# Mutating a minibinder against Nuclear receptor 2C2-associated protein

The target is Nuclear receptor 2C2-associated protein.

Target sequence: MTQSLVCPETVSRVSSVLNRNSRQFGKKHLFDQDEETCWNSDQGPSQWVSLEFPQCVQITQLQVQFQGGFSSRHSRLEGSRGGEALSKIIDFYPEDTNALQTFSIPTMEVDRLKLTFEDTTDFFGRVVIYHLRVLGEKAG

Starting binder sequence: PTEDEMYLASIYELLDKIEEALRKGELTFENARNKARLFALLVPEKFHELLFEDLERIMRKFQ

The two are predicted to dock like this:
């Protein structure tokens, strides 16, 4: 059954947080399902999110909701399993709107993911994301 | 420069970038407002009226 794969045991990291204010702008807001909170990155040429799952998962879909004006024109998803180096899975090209956007992934097994957001639509290289969902099935 | 002068300089830098992007057809009014709204989080409240009033004046140039 397809489900959201991020869980409390998933280790997440982000490239930066606006003013280092994790309480207000931090990574937890990517996964808290709160429509009013978001991850706000700081300035930079690109931004990223990494995820380490406690066990391998089979991924099939990404969903991302940006703040329009703070999105990524060119994004990529990388993944690996078993301690291997990250390799590219897909490139994707979000629209610069507040819509929850869905991106299909070839079904594959990973225990690590990294999303990189390049060519941001913000003048200063920030991204703002309300929701990030990784969908698929638990391996087994 | 004073702290207030620094904030004002940053506001006008943002507004200049917004105006240029609007002139090029590279920014929607909705996203121009989103940029100003999120920028307001970084400046004292006493500058918010100035920021949004000047934004609206700029956007009217492209109506």
């Amino acid at each position: 059954m397809t489900q959201s794969l991020v869980c409390p045991e998933t280790v997440s990291r982000v490239s930066s947080v606006l003013n280092r204010n994790s309480r207000q702008f931090g990574k937890k807001h990517l996964f808290d399902q709160d429509e009013e909170t978001c991850w706000n990155s700081d300035q930079g040429p690109s931004q990223w999110v990494s995820l380490e799952f406690p066990q391998c998962v089979q991924i099939t879909q990404l969903q991302v909701q940006f703040q329009g004006g703070f999105s990524s024109r060119h994004s990529r998803l990388e993944g690996s399993r078993g301690g291997e180096a990250l390799s590219k899975i897909i490139d994707f090209y979000p629209e610069d709107t507040n819509a929850l956007q869905t991106f299909s992934i070839p079904t594959m097994e990973v225990d690590r993911l990294k999303l990189t957001f390049e060519d941001t639509t913000d003048f200063f290289g920030r991204v703002v994301i309300y929701h990030l969902r990784v969908l698929g099935e638990k391996a087994g | 420069p004073t702290e207030d002068e620094m904030y004002l300089a940053s506001i006008y830098e943002l507004l200049d970038k917004i105006e240029e992007a609007l002139r090029k057809g590279e920014l929607t009014f909705e996203n121009a407002r989103n940029k100003a709204r999120l920028f307001a989080l970084l400046v004292p409240e006493k500058f918010h009226e100035l920021l949004f009033e000047d934004l609206e004046r700029i956007m009217r140039k492209f109506q």

Every structure and effect described here comes from a computed prediction, not from measurement.

## Helix 1 and the target's Phe123

Q: Should the binder mutant Leu14 to Met with Ala21 to Tyr be considered a predicted gain of binding over the baseline (the best design so far, here the starting one)?

A: No, it is predicted to lose heavily. Leu14 and Ala21, in helix 1, both rest against the target's Phe123. Tyr21 keeps that contact, but Met14 only grazes the ring, and the binder's Lys17 loses the target's Phe124. Looser packing around these aromatic rings may be the cost.

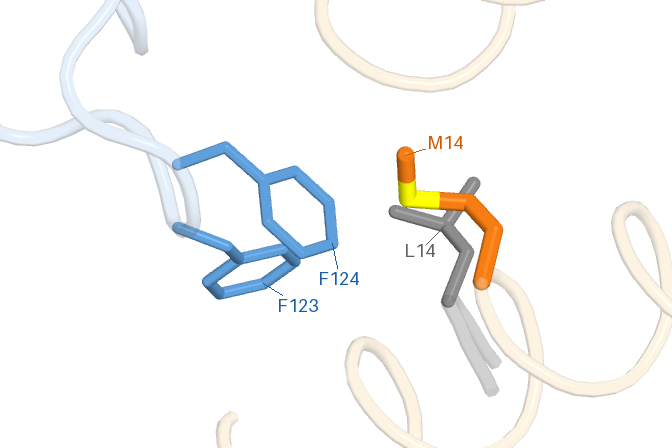
Leu14 to Met near the target's Phe123 and Phe124, with the old side chain gray, the new one orange and target residues blue. Here and below, any dashes link polar atoms that lie close in one sampled model; the discussion ignores those that don't recur across predictions.

Q: Quick check on Ile18 to Val with Leu42 to Val: predicted gain, loss, or wash?

A: Loss. The valines keep their predecessors' target partners, Phe123 for position 18 and Leu18 for position 42 in helix 2. The binder's Leu41 gains contact with that leucine too, but its Asn31 loses a hydrogen bond to the target's Asp96 backbone, and its Leu38 leaves the target's Val128. Shorter side chains may seat the helices differently.

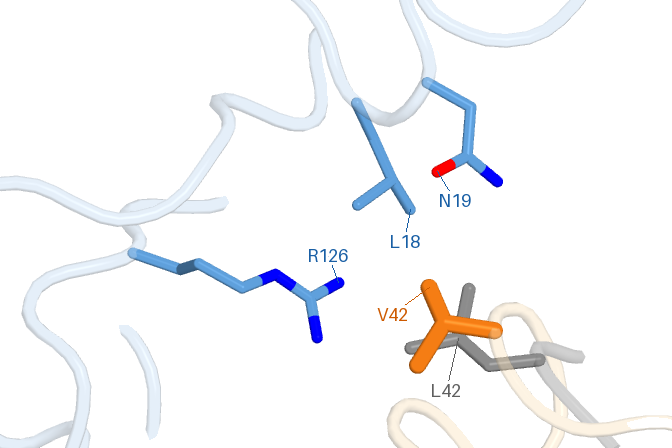
Leu42 to Val near the target's Leu18, Asn19 and Arg126.

Q: Can you tell me whether Leu14 to Glu with Arg37 to Gln improves or worsens predicted binding?

A: It worsens it greatly, leaving no reliable binding arrangement. In the baseline, Leu14 lies against the target's Phe123, and Arg37 in helix 2 hydrogen-bonds to the target's Gln67. A carboxylate probably suits the aromatic patch poorly, and glutamine has less reach than arginine.

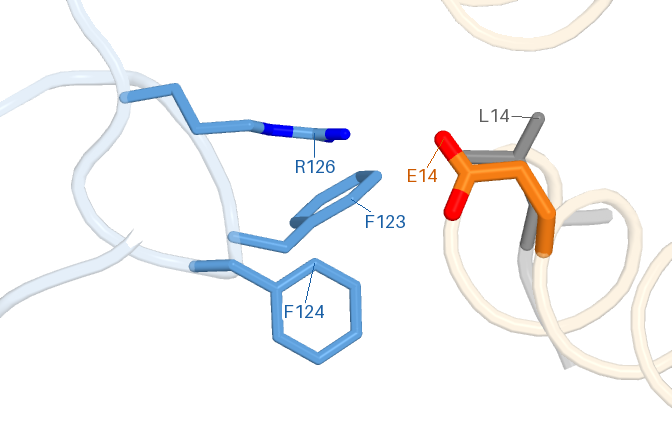
Leu14 to Glu near the target's Phe123, Phe124 and Arg126.

## Helix 2 and the target's Gly68–Phe70 loop

Q: Which tag fits the prediction for Asn31 to Lys with Arg37 to Gln: better, worse, or tie?

A: Worse, by far, with no dependable placement on the target. Asn31 nestles against the target's Gly68 and Gly69 and hydrogen-bonds to both the side chain and backbone of its Asp96. Lysine could pair with that aspartate but may be too long for the space. Shortening Arg37, which bonds to the target's Gln67, may also contribute.

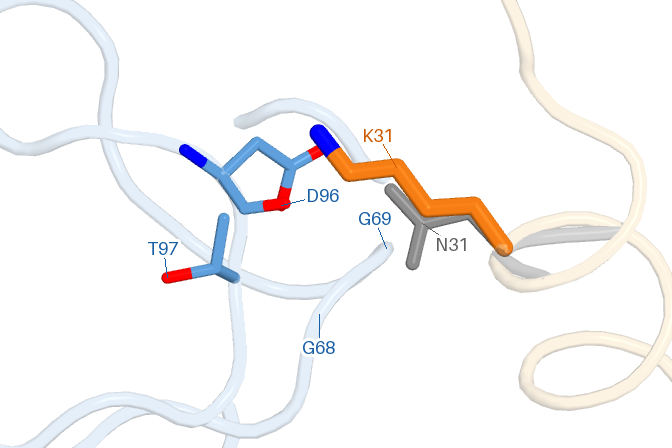
Asn31 to Lys near the target's Gly68, Gly69 and Asp96, with mutant and baseline superimposed.

Q: May I ask whether Leu27 to Val with Lys35 to Tyr is bad news for predicted binding?

A: Yes, it's bad news. The binder's loop residue 27 loses its faint touch on the target's Phe123. Like Lys35, Tyr35 hydrogen-bonds to the target's Gly69 and Thr121 backbones and leans on its Phe70 and Phe123, but it cannot keep the salt bridge to Asp122. The binder's Asn31, Arg37 and Leu38 each lose a contact too, suggesting that helix 2 shifts.

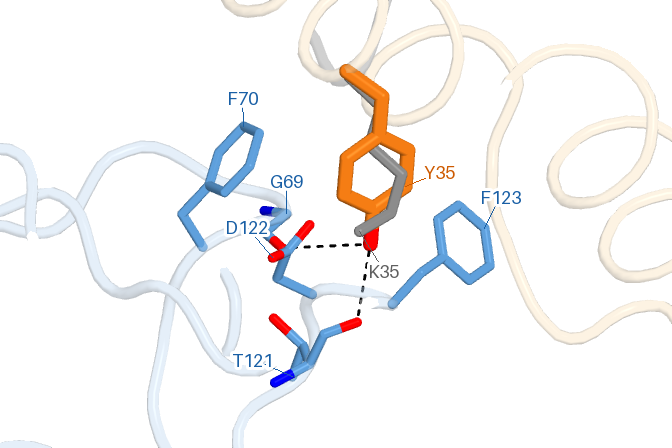
Lys35 to Tyr near the target's Gly69, Phe70, Thr121, Asp122 and Phe123.

Q: Does Asn31 to Phe with Leu38 to Gln count as a predicted gain of binding?

A: No, it is a large predicted loss, and the mutant's position is uncertain. Phenylalanine cannot make Asn31's side-chain hydrogen bonds at the target's Asp96. Glutamine puts a polar group where Leu38 meets the target's Gln67, Phe70 and Val128, a largely oily spot. Either mismatch could be responsible.

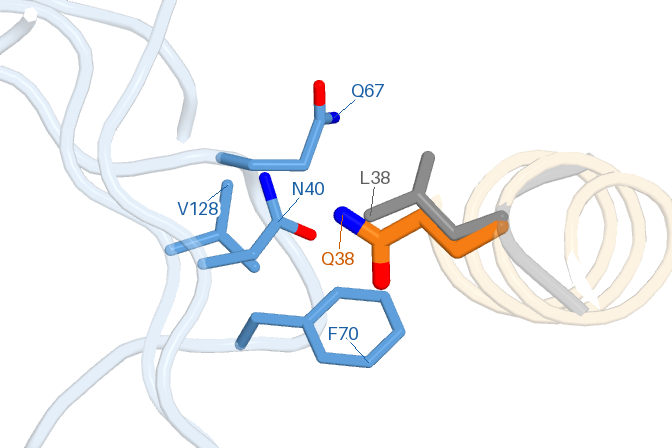
Leu38 to Gln near the target's Gln67, Phe70 and Val128, with mutant and baseline superimposed.

## The binder's loop and the flanking helices

Q: Ala21 to Lys with Leu27 to Thr: is the prediction gain, loss, or wash?

A: Loss, and a big one. Both positions originally face the target's Phe123. The mutant docks differently, with Lys21 forming salt bridges to the target's Glu35 and Glu36, and Thr27 brushing the latter. These new charge pairs apparently do not make up for the original fit.

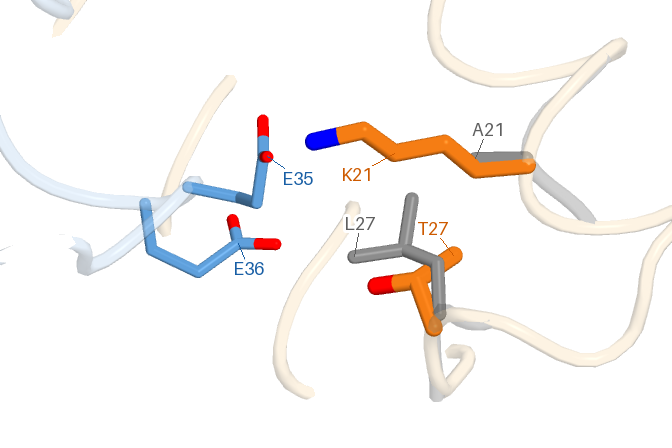
Ala21 to Lys and Leu27 to Thr near the target's Glu35 and Glu36, with mutant and baseline superimposed.

Q: Is Ile18 to Trp with Leu27 to Arg expected to improve or worsen binding?

A: Worsen it, sharply. Ile18 sits against the target's Phe123, and Leu27 skims it. The binder now takes another orientation, where Trp18 and Arg27 both hydrogen-bond to the target's Gln67, and Arg27 also reaches its Tyr130. Extra bulk or charge may be hard to accommodate beside Phe123.

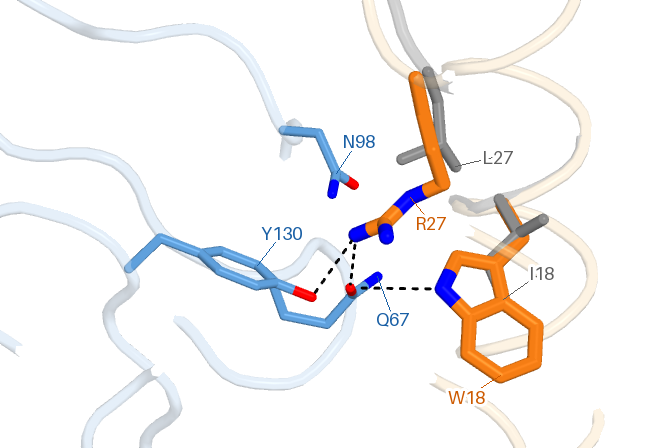
Ile18 to Trp and Leu27 to Arg near the target's Gln67 and Tyr130, with mutant and baseline superimposed.

Q: How would you tag predicted binding for Leu27 to Met with Leu42 to Val: better, worse, or tie?

A: Much worse, with no trustworthy docking. The baseline's light contact from Leu27 to the target's Phe123, and the packing of Leu42 on the target's Leu18, hardly explain so large a drop from mild mutations. Leu27 may help shape the binder itself, though it is never changed alone.

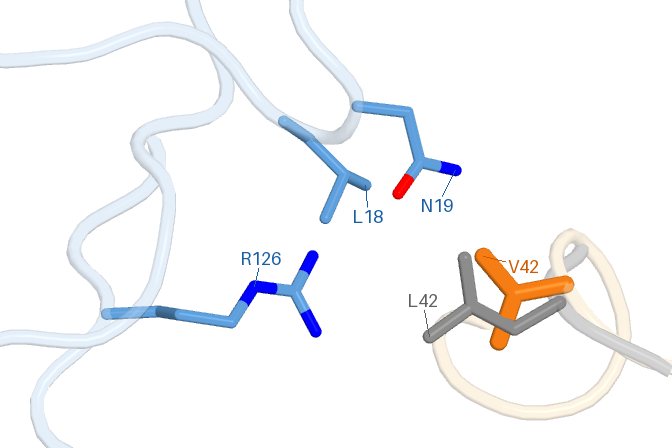
Leu42 to Val near the target's Leu18, Asn19 and Arg126, with mutant and baseline superimposed.

Q: Is Leu27 to Lys with Arg37 to Met bad news for modelled binding?

A: Yes, very bad news, and no convincing complex emerges. Lysine brings charge to a position bordering the target's Phe123, while methionine cannot reproduce Arg37's hydrogen bond to the target's Gln67. Their effects cannot be separated.

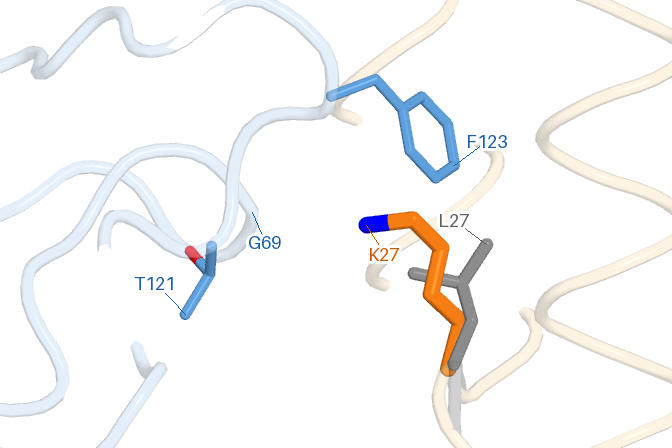
Leu27 to Lys near the target's Gly69, Thr121 and Phe123, with mutant and baseline superimposed.

## The interface and its periphery

Q: Should Leu22 to Phe with Glu49 to Pro be considered a predicted gain-of-binding mutant?

A: Yes, it is predicted to gain, and both mutations enter the baseline. Neither position, in helices 1 and 3 respectively, steadily touches the target before or after. The binder even loses Arg37's bond to the target's Gln67 and Leu38's contact with its Val128. Contacts do not explain the gain, which may arise within the binder's fold.

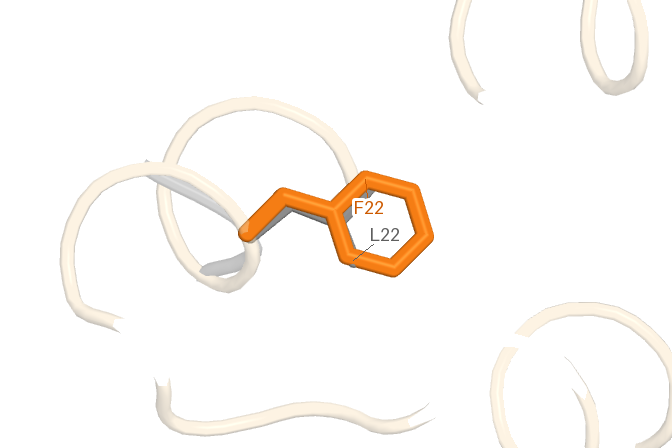
Leu22 to Phe, with no target residue close enough to draw.

Q: Gain, loss, or wash in the prediction for Leu14 to Phe with Asn31 to Lys?

A: A steep loss, with no reliable placement. Phenylalanine keeps position 14 hydrophobic but may crowd the target's Phe123. Lysine again replaces the compact amide that fits against the target's Gly68, Gly69 and Asp96. Both Lys31 mutants fare badly, although each carries another mutation.

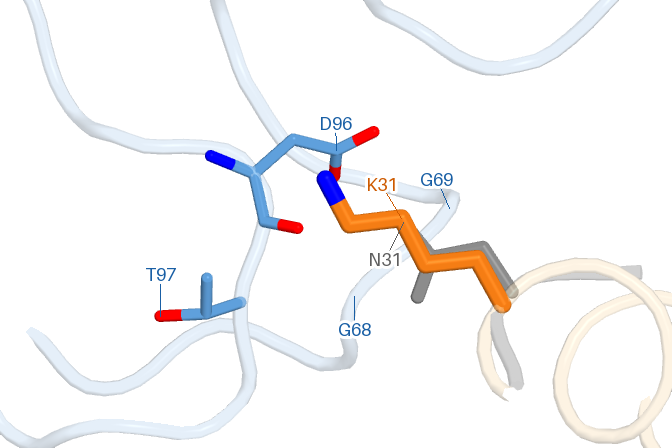
Asn31 to Lys near the target's Gly68, Gly69 and Asp96, with mutant and baseline superimposed.

Q: Does Leu14 to Ile with Lys35 to Ser improve or worsen computed binding?

A: It worsens it severely, and the binder finds no clear position. Isoleucine changes the branching next to the target's Phe123. Serine is probably too short to imitate Lys35, which lies along the target's Phe70 and Phe123 while hydrogen-bonding to its Gly69 and Thr121 backbones.

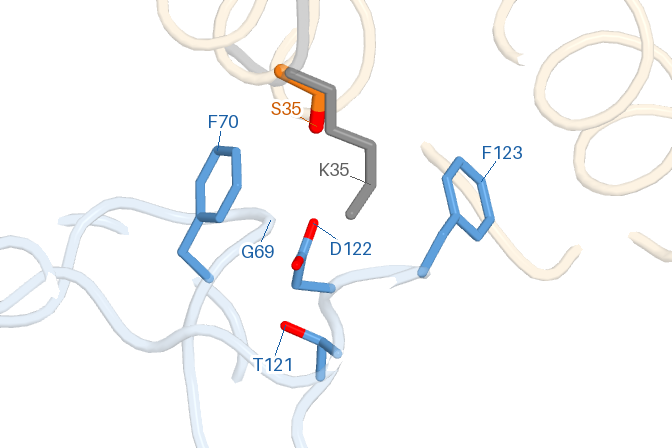
Lys35 to Ser near the target's Gly69, Phe70, Thr121 and Phe123, with mutant and baseline superimposed.

## Around the target's Gln67

Q: Better, worse, or tie: what is predicted for Glu13 to Gln with Asn34 to Ser?

A: Far worse, with the docking unresolved. Glu13 in helix 1 only brushes the target's Phe124, whereas Asn34 in helix 2 hydrogen-bonds to the target's Gln67 and Gly68 backbone. Losing that amide seems the likelier cause, since serine may not span both partners.

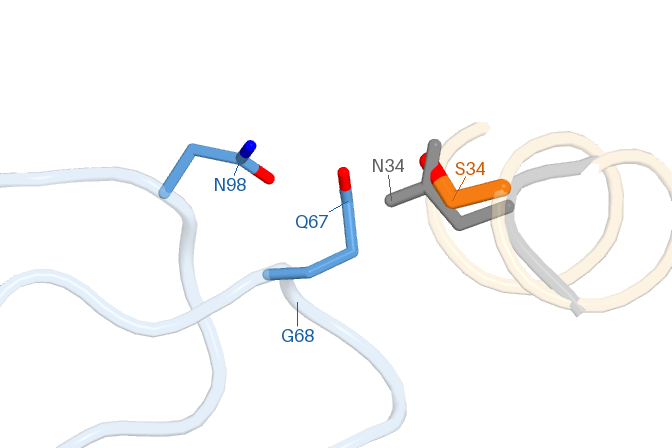
Asn34 to Ser near the target's Gln67, Gly68 and Asn98, with mutant and baseline superimposed.

Q: Would Lys17 to Tyr with Asn34 to Gln be bad news for predicted binding?

A: Yes, seriously so. The binder docks another way: position 17 trades the target's Phe123 and Phe124 for its Gln65 and Asn98, and position 34 leaves the target's Gln67 and Gly68 for its Glu36. With both shorter and longer replacements faring poorly, asparagine's exact reach may matter at 34.

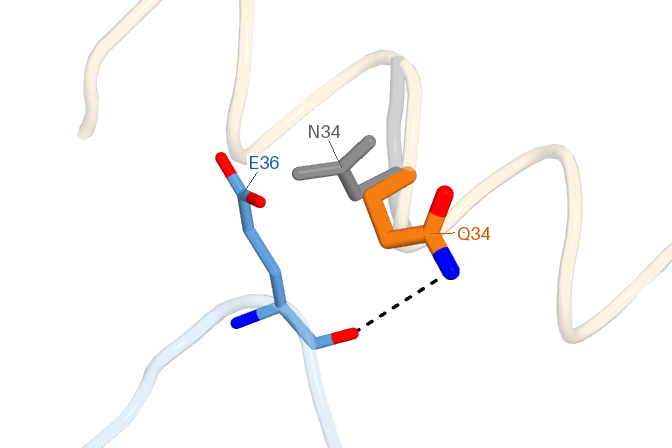
Asn34 to Gln near the target's Glu36, with mutant and baseline superimposed.

Q: Is Leu38 to Phe with Phe39 to Glu a predicted gain-of-binding mutant?

A: Yes, it gains in the prediction, and both mutations are kept. The baseline's Leu38 packs only against the target's Phe70, while Phe38 also reaches the target's Cys38, Gln67 and Val128. The binder's Arg37 regains its bond to Gln67. Position 39 has no lasting target contact in either form, so fuller packing by Phe38 is the likelier explanation, though it is not tested alone.

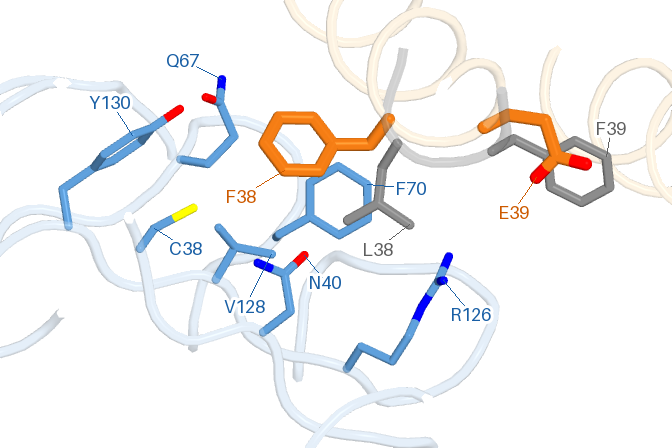
Leu38 to Phe and Phe39 to Glu near the target's Cys38, Gln67, Phe70 and Val128.

## The whole interface

The best design combines Leu22 to Phe, Leu38 to Phe, Phe39 to Glu and Glu49 to Pro. It is predicted to bind far better than the starting design, with a confidently modelled interface.

Final binder sequence: PTEDEMYLASIYELLDKIEEAFRKGELTFENARNKARFEALLVPEKFHPLLFEDLERIMRKFQ

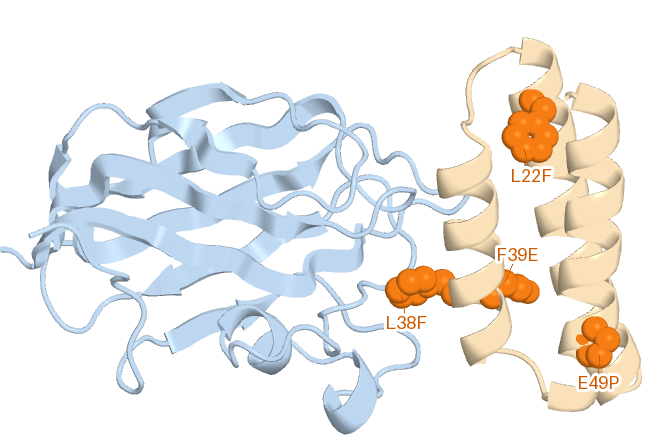
The final complex, with the target pale blue, the binder pale orange and the side chains that differ from the start as orange spheres.

Because every mutant carries two mutations, preferences at single positions are inferences. On helix 1, the predictions favor surrounding the target's Phe123 with Leu14, Ile18, a small Ala21 and the long chain of Lys17, which also covers the target's Phe124.

On helix 2, they favor short amides at 31 and 34 for the target's Asp96, Gln67 and neighboring glycines, and a lysine at 35 that both packs and reaches backbone atoms. They also favor an aromatic ring at 38 against the target's Phe70 and Val128, and leucine at 42 against its Leu18. Arg37 is worth keeping, although its hydrogen bond comes and goes.

The predictions argue against adding charge or bulk around the target's Phe123, replacing the binder's Leu27 or either interface asparagine, shortening its hydrophobic contact residues, and making its position 38 polar.